Client: The target is pyruvate carboxylase subunit B from Geoglobus acetivorans, possibly just one domain of it: MSVYHDLKKSLEKYFEDVREGGFSYKRIEWELDNLIYPYIGNFLATGDISRDEARELFRYCEERLKEFREDL

The starting binder is a nanobody: QVQLVESGGGVVQTGDSLMLSCTVSGHIPSGDDMGWFRQTPRKQREFVAAIPAKGDLTIYGNSVKGRFTVSRDNAKNMVYLRMNSLKPEDTAVYFCAVQRKINVGFLRASAYDYWGQGTQVTVSS

Co-folded model of the target and the binder:
């Protein structure tokens, strides 16, 4: 399995867990910005994923984050 | 048979510095991510810091950011946690842990496969 696939599976699990745990949009946003995005970016910097792969993972995260908005 | 042994704990005063070490022995695959957690009685383990196997990244929990520094020496299979500006609230048992899979959930204890037995840090006022 590729590093991209492992990261993607891990992200799917992460969002399942925060949804079940009832985490707020702001908490998830903070974790993405301060913990998860740096972790993904590190794999890009080491060459373990491509720029296109990293962009796809970040987009996936941003799309999943929108599901937690309560501004309506 | 992977064993993690923390050392360097003790009793110190508010404002002091302390350095913890984690020695990893046994069959340790190159490329494991390492983390530090802490626990007080009757509370869940709190994420403190993580250092991925590759790259220059270090990651910190919000309560320790700017005061603690995690580092590793792969040649010696050691991970370190330097704790500066210690406060009574930092009093806890400190654990090191190893995550063998790529897992973005590294801030949660459930992501880690192997744990040390812990070292006590006590910060007096």
């Amino acid at each position: 399995m590729s590093v991209y696939h492992d990261l993607k599976k891990s992200l799917e699990k992460y969002f399942e867990d925060v949804r079940e745990g009832g985490f707020s949009y702001k908490r998830i946003e903070w974790e993405l910005d301060n913990l998860i995005y740096p972790y993904i970016g590190n794999f890009l910097a080491t060459g373990d994923i491509s720029r296109d792969e990293a962009r796809e993972l970040f987009r996936y995260c941003e799309e999943r984050l929108k599901e937690f908005r309560e501004d309506l | 048979q992977v064993q993690l042994v923390e050392s360097g704990g003790g009793v110190v005063q508010t404002g002091d510095s302390l350095m913890l070490s984690c020695t990893v022995s046994g069959h340790i695959p190159s490329g494991d991510d390492m983390g530090w957690f802490r626990q007080t009685p009757r509370k869940q383990r709190e994420f403190v810091a993580a250092i991925p196997a590759k790259g220059d990244l270090t990651i910190y929990g919000n309560s320790v950011k700017g005061r603690f520094t995690v580092s590793r020496d792969n040649a010696k299979n050691m991970v370190y946690l330097r704790m500066n500006s210690l406060k009574p609230e930092d009093t806890a048992v400190y654990f090191c842990a190893v995550q063998r899979k790529i897992n973005v959930g590294f801030l949660r204890a459930s992501a880690y496969d192997y744990w040390g037995q812990g070292t006590q840090v006590t910060v007096s006022s």

Where does it sit?

Consultant: On a mostly helical surface. Binder CDR3 covers target residues including L7, S10, Y14, E31, L35 and Y39, while CDR2 lies against P38, Y39 and N42 and forms a salt bridge to D48. Binder D33, in CDR1, hydrogen bonds to Y39. Numbering is sequential along each chain; apart from D33, every residue below 50 that I mention is the target's, and the rest are the binder's. All structures and outcomes here are computed, and nothing is measured.

Client: Does N103->S + R108->S, both in CDR3, strengthen or weaken the complex?

Consultant: It is predicted to weaken it. S103 keeps the backbone hydrogen bond to target Y39 but loses the bond to S10. S108 gives up arginine's packing on F23 and its salt bridge with E31. Either loss could be responsible.

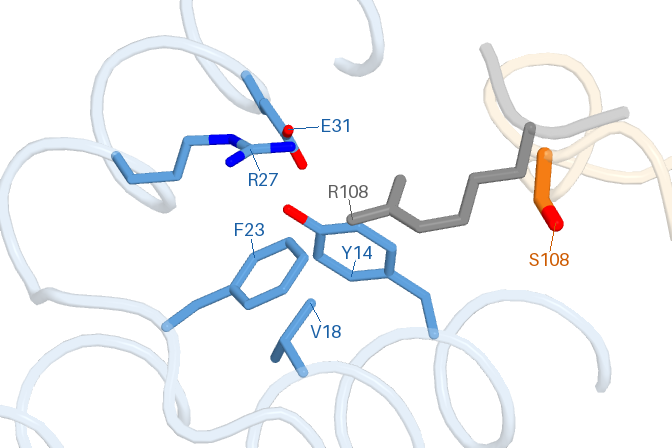
R108->S near target F23, R27 and E31, with the old side chain gray, the new one orange and target residues blue. These views use one predicted model apiece and draw its polar contacts as dashes; some don't hold up in repeat predictions, and the text doesn't count them.

Client: Does I102->W bind more tightly or more loosely than the starting design?

Consultant: Far more loosely, by prediction. This CDR3 isoleucine nestles against target V3, D6, L7 and F43, whereas tryptophan reaches only V3 and F43. The broad ring probably fits poorly where a compact, branched side chain sits well.

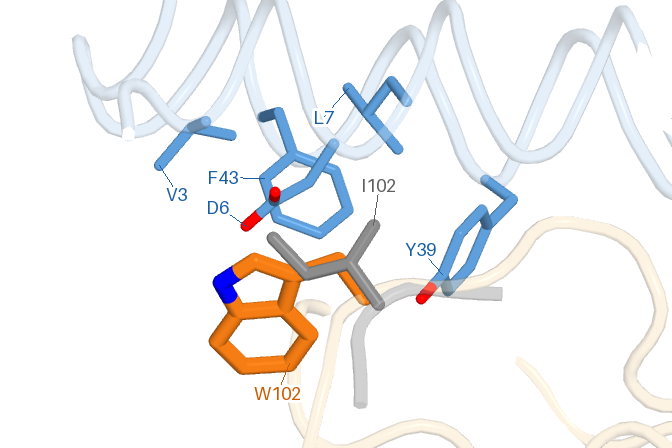
I102->W with target V3, D6, L7 and F43.

Client: Does P52->L + L107->K, in CDR2 and CDR3, hurt binding?

Consultant: Yes, predicted binding suffers badly. P52 normally rests on target Y39, and L107 on E31 and L35. The variant has no reliable modelled placement, so I cannot describe new contacts or divide the blame.

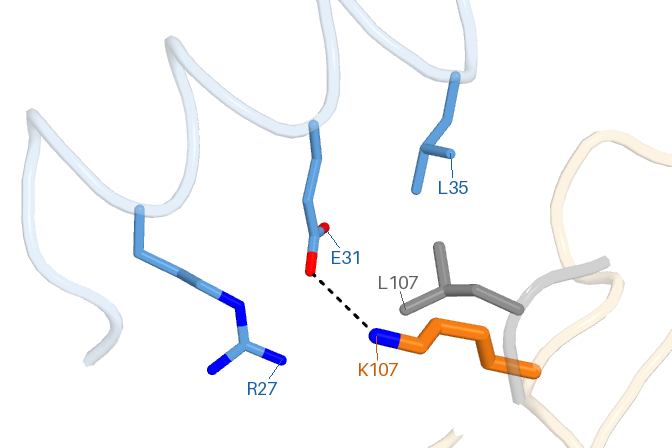
L107->K with target R27, E31 and L35.

Client: Can G105->P, in CDR3, be regarded as beneficial?

Consultant: No, it is predicted to be highly detrimental. Glycine only grazes target S10. Proline gains contact with Y14, but binder N103 loses its backbone hydrogen bond to Y39. Proline's constrained backbone may distort the loop.

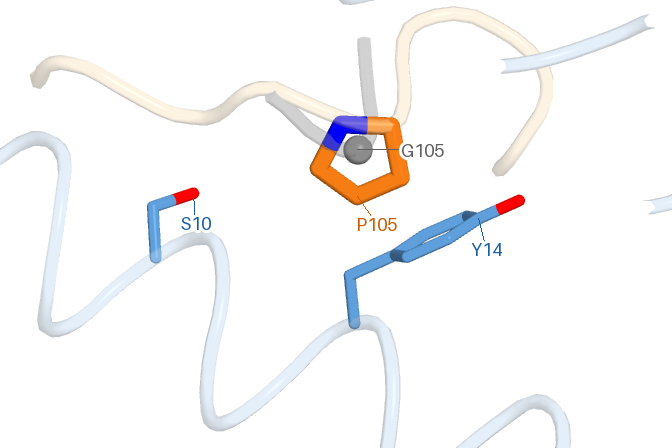
G105->P with target S10 and Y14.

Client: Does N103->T + F106->Y, within CDR3, strengthen or weaken the complex?

Consultant: It weakens the modelled complex. Y106 retains phenylalanine's packing on target L35 and Y39 and adds a hydrogen bond to the L35 backbone. However, T103 loses the bond to S10, and binder L107 slips off E31. The two mutations' effects cannot be separated.

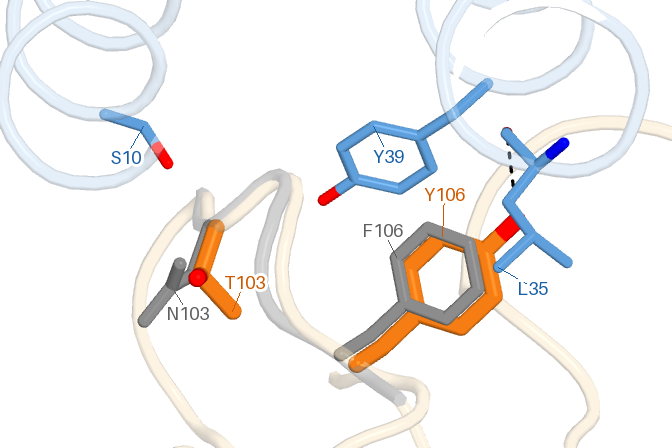
N103->T + F106->Y with target S10, L35 and Y39.

Client: With G55->L, in CDR2, is binding tighter or looser?

Consultant: Neither; it is expected to bind about as well. Glycine skims target N42 and T46, while leucine settles on P38 and Y39. Binder K54 and S110 gain contacts, but L57 leaves P38 and N42, and D33 loses its bond to Y39. This looks like an even trade, and the starting design remains the current lead.

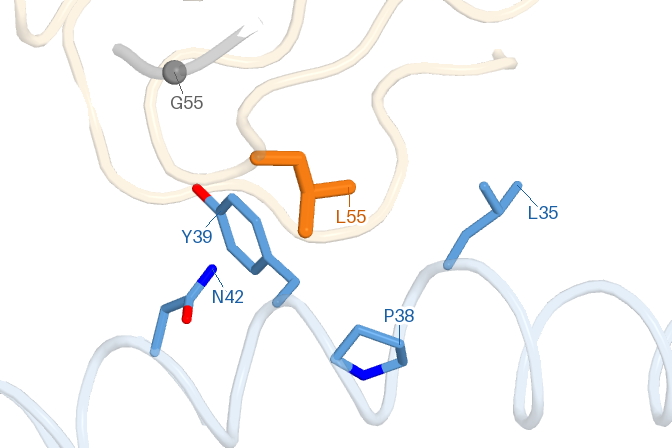
G55->L with target P38, Y39 and N42, the old binder laid onto the new pose.

Client: Does I59->F, in CDR2, hurt binding?

Consultant: No, predicted binding is essentially unchanged. Phenylalanine keeps isoleucine's contact with target L35 and extends to P38 and Y39. Touching more surface brings no clear benefit here, so I59 stays.

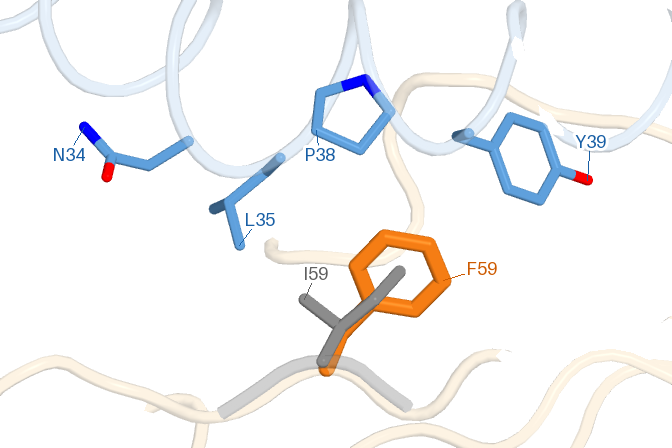
I59->F with target L35, P38 and Y39.

Client: Is R108->V beneficial for engaging the target?

Consultant: No, it is computed to be detrimental. Valine makes no lasting contact, forfeiting both the packing on target F23 and the salt bridge with E31. Removing arginine's positive charge from beside R27 apparently does not compensate.

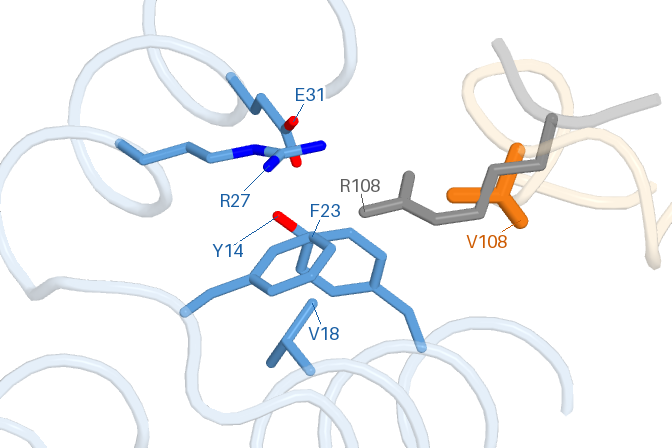
R108->V with target F23, R27 and E31.

Client: Does G55->D strengthen or weaken the complex?

Consultant: It is predicted to weaken it greatly. Aspartate rests against target N42, which glycine only skimmed, and binder N62, in the framework, loses its packing on W30. Bringing a charge into the interface without a salt bridge may be costly, since it has to shed water, but the contacts alone do not explain so large a drop.

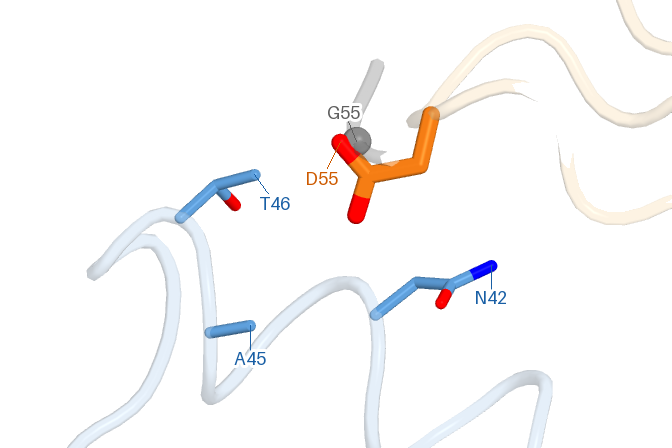
G55->D with target N42, A45 and T46.

Client: Does R108->Y bind more tightly or more loosely than the current lead?

Consultant: More tightly in the prediction, and it becomes the current lead. Tyrosine keeps the contact with target F23, adds Y14, and replaces the E31 salt bridge with a hydrogen bond. Like valine, it removes the positive charge near R27, but it also reaches the surrounding residues, which probably explains the difference.

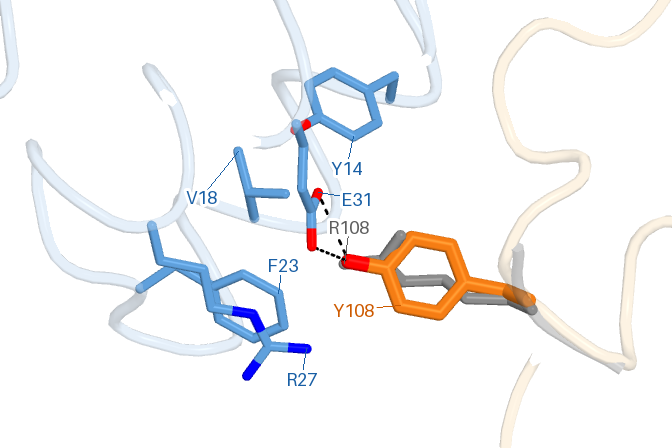
R108->Y with target Y14, F23, R27 and E31.

Client: Does N103->R hurt binding?

Consultant: Yes, it is expected to hurt a great deal. Asparagine hydrogen bonds to target S10 and, through its backbone, to Y39; arginine hardly reaches either. Binder K54, L57 and Y108 pick up contacts, but F106 comes off L35, L57 off N42 and N62 off W30. The long, charged side chain seems to unsettle the interface well beyond its own position.

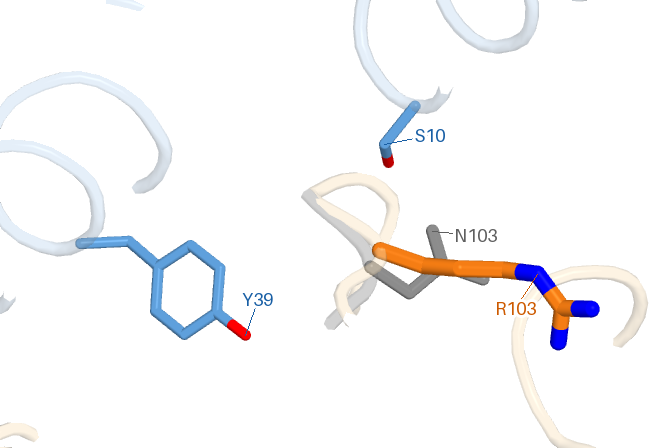
N103->R with target S10 and Y39.

Client: Can G105->R be regarded as beneficial?

Consultant: Yes, it is predicted to be beneficial, and it joins Y108 in the current lead. Where glycine only brushed target S10, arginine lies along K13 and Y14 and forms a salt bridge with D17. Unlike proline, it offers a charged partner for D17 without locking the backbone, which plausibly accounts for the gain. Binder N103 loses its hydrogen bond to S10, so that bond appears dispensable here.

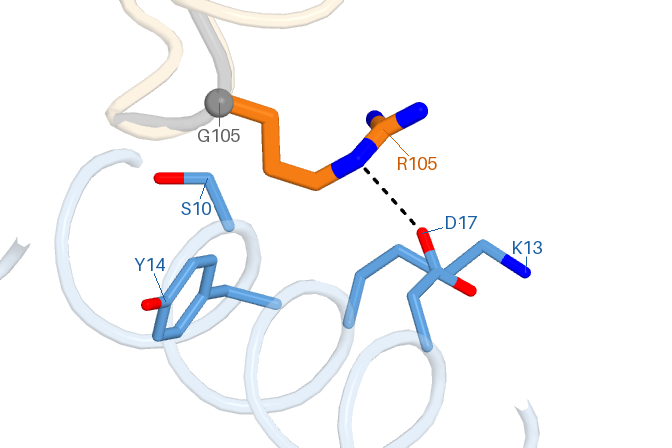
G105->R with target S10, K13, Y14 and D17.

Client: Does N103->Q strengthen or weaken the complex?

Consultant: It weakens the modelled complex sharply. In the current lead, asparagine sits against target S10 and keeps its backbone bond to Y39, while glutamine makes only glancing contact with both. CDR2 rearranges too: K54 gains N42, F43 and T46 contacts, but L57 leaves P38 and N42, and I59 leaves Y39. Glutamine carries the same amide on a chain one carbon longer, so length, more than charge, may be the problem it shares with arginine.

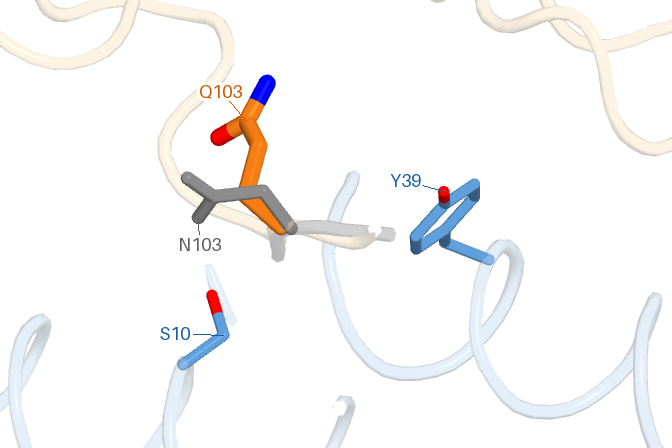
N103->Q with target S10 and Y39.

Client: With L107->Y, is binding tighter or looser?

Consultant: Tighter, by prediction, so the current lead takes Y107. Tyrosine preserves leucine's packing on target E31 and L35 and adds a hydrogen bond to E31. Binder Q99 gains a hydrogen bond to Y39 and Y108 one to R27, while P52 leaves Y39 and I59 leaves both L35 and Y39. A ring with a polar tip seems to suit this partly greasy, partly acidic patch, enough to outweigh the CDR2 losses.

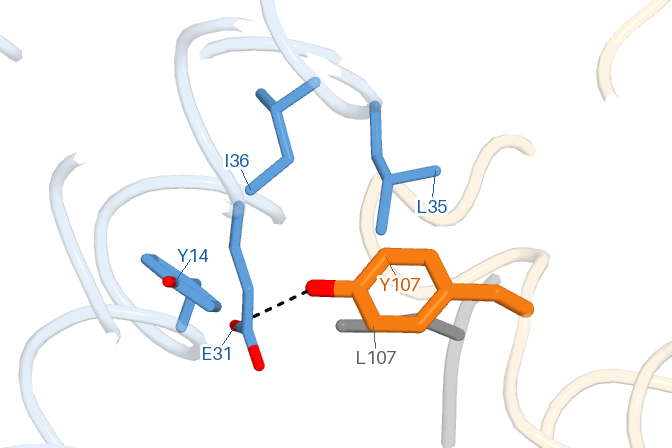
L107->Y with target Y14, E31, L35 and I36.

Client: Does V104->A, in CDR3, hurt binding?

Consultant: Yes, computed binding falls steeply. Valine sits among target S10, L11, Y14, I36 and Y39. Alanine keeps the backbone hydrogen bond to S10 but packs only against L11. Binder N103 and R105 gain some packing, and Y108 loses its bond to R27. Removing two methyl groups probably leaves a hollow in a largely hydrophobic pocket.

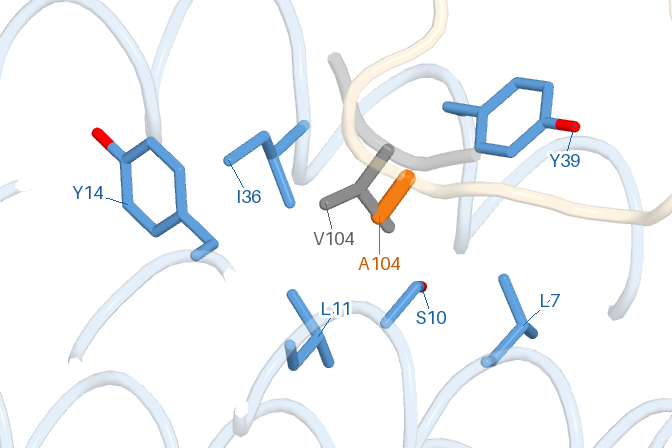
V104->A with target S10, L11, Y14, I36 and Y39.

Client: Is G55->Y beneficial for engaging the target?

Consultant: No, the prediction makes it detrimental. Tyrosine finds no stable contact in place of glycine's light touch on target N42 and T46, and neighbouring binder K54 loses its backbone hydrogen bond to N42. Leucine found packing to offset what it disturbed; tyrosine apparently disturbs the loop and returns nothing.

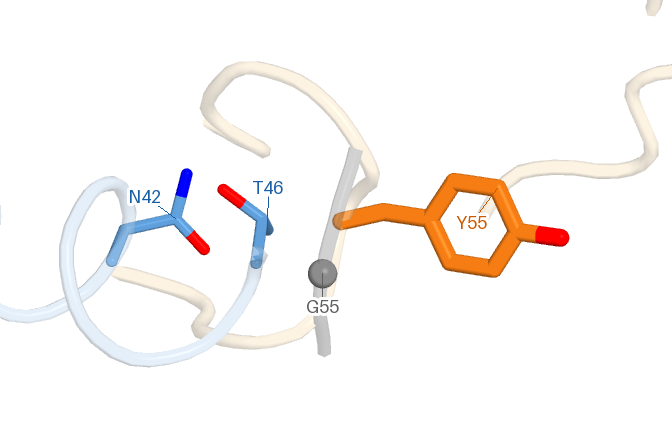
G55->Y with target N42 and T46.

Client: Does A53->S + Y107->W, in CDR2 and CDR3, strengthen or weaken the complex?

Consultant: It is predicted to strengthen it, and both mutations enter the current lead. Neither alanine nor serine at 53 holds a contact with the target. Tryptophan gives up tyrosine's hydrogen bond to target E31 but keeps the packing on E31 and L35 and spreads onto Y14 and I36. That wider hydrophobic coverage is a plausible explanation, though S53 could influence the shape of CDR2, and neither mutation appears alone.

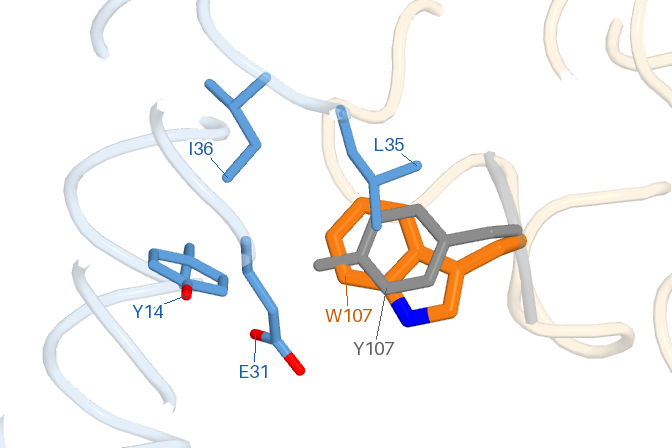
Y107->W with target Y14, E31, L35 and I36.

Client: Does P52->L on its own bind more tightly or more loosely than the current lead?

Consultant: More loosely, according to the prediction. Proline now only skirts target N42, while leucine presses on Y39 and N42. Binder N103 picks up a backbone bond to Y39, but D33 loses its hydrogen bond to Y39 and K54 its backbone bond to N42. Proline may matter more for holding CDR2 in shape than for what it touches.

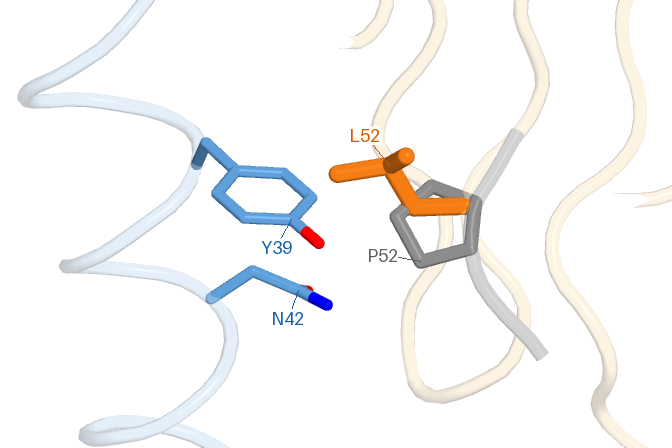
P52->L with target Y39 and N42.

Client: Does Y108->S hurt binding?

Consultant: No, expected binding is essentially unchanged, and Y108 stays. In the current lead, tyrosine has only a faint contact with target F23. Serine has none that lasts, and binder I102 loses its packing on V3. Small residues at 108 fared worse when arginine had contacts to lose. With W107 now covering Y14 and E31, this position seems to matter less.

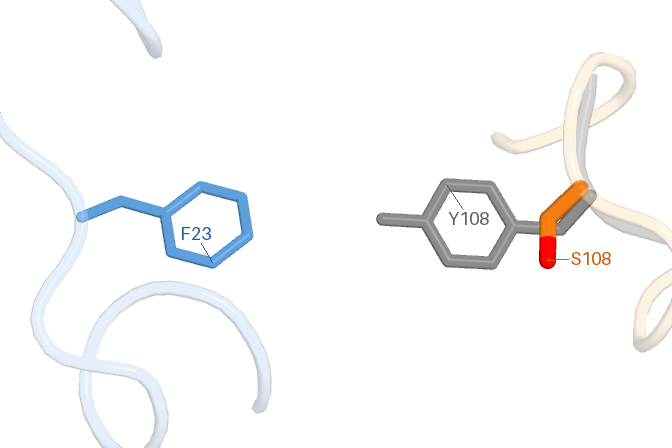
Y108->S with target F23.

Client: Which design is best overall?

Consultant: The one carrying A53->S + G105->R + L107->W + R108->Y. It is predicted to bind far better than the starting design, with a confidently modelled interface. Its sequence is: QVQLVESGGGVVQTGDSLMLSCTVSGHIPSGDDMGWFRQTPRKQREFVAAIPSKGDLTIYGNSVKGRFTVSRDNAKNMVYLRMNSLKPEDTAVYFCAVQRKINVRFWYASAYDYWGQGTQVTVSS

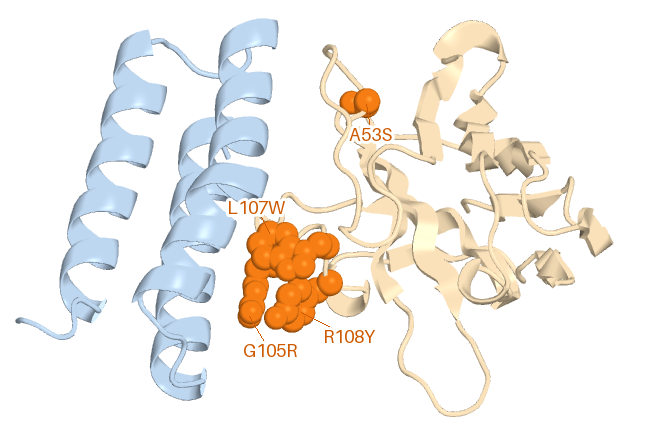
The whole final complex, with the target pale blue, the binder pale orange and the side chains that differ from the start as orange spheres.

Client: What does this target want from a binder?

Consultant: The predictions favor a CDR3 that fits closely against the target's helices. That means branched hydrophobic side chains at binder I102, against V3, L7 and F43, and at V104, among L11, Y14, I36 and Y39. F106 covers L35 and Y39, a large aromatic at 107 spans Y14, E31, L35 and I36, and arginine at 105 pairs with D17. Asparagine is favored at 103, although its exact role is unclear. Tyrosine at 108 helps beside L107 but seems optional in the final design.

Around that core, the predictions favor keeping the hydrogen bonds from binder D33 and Q99 to target Y39, the bonds from K54 to N42 and D48, and L57's packing on P38 and N42. They argue against tryptophan at 102, longer side chains at 103, alanine at 104, proline at 105, leucine at 52, and aspartate or tyrosine at 55. Extra hydrophobic contact from CDR2 brings no predicted gain in these trials.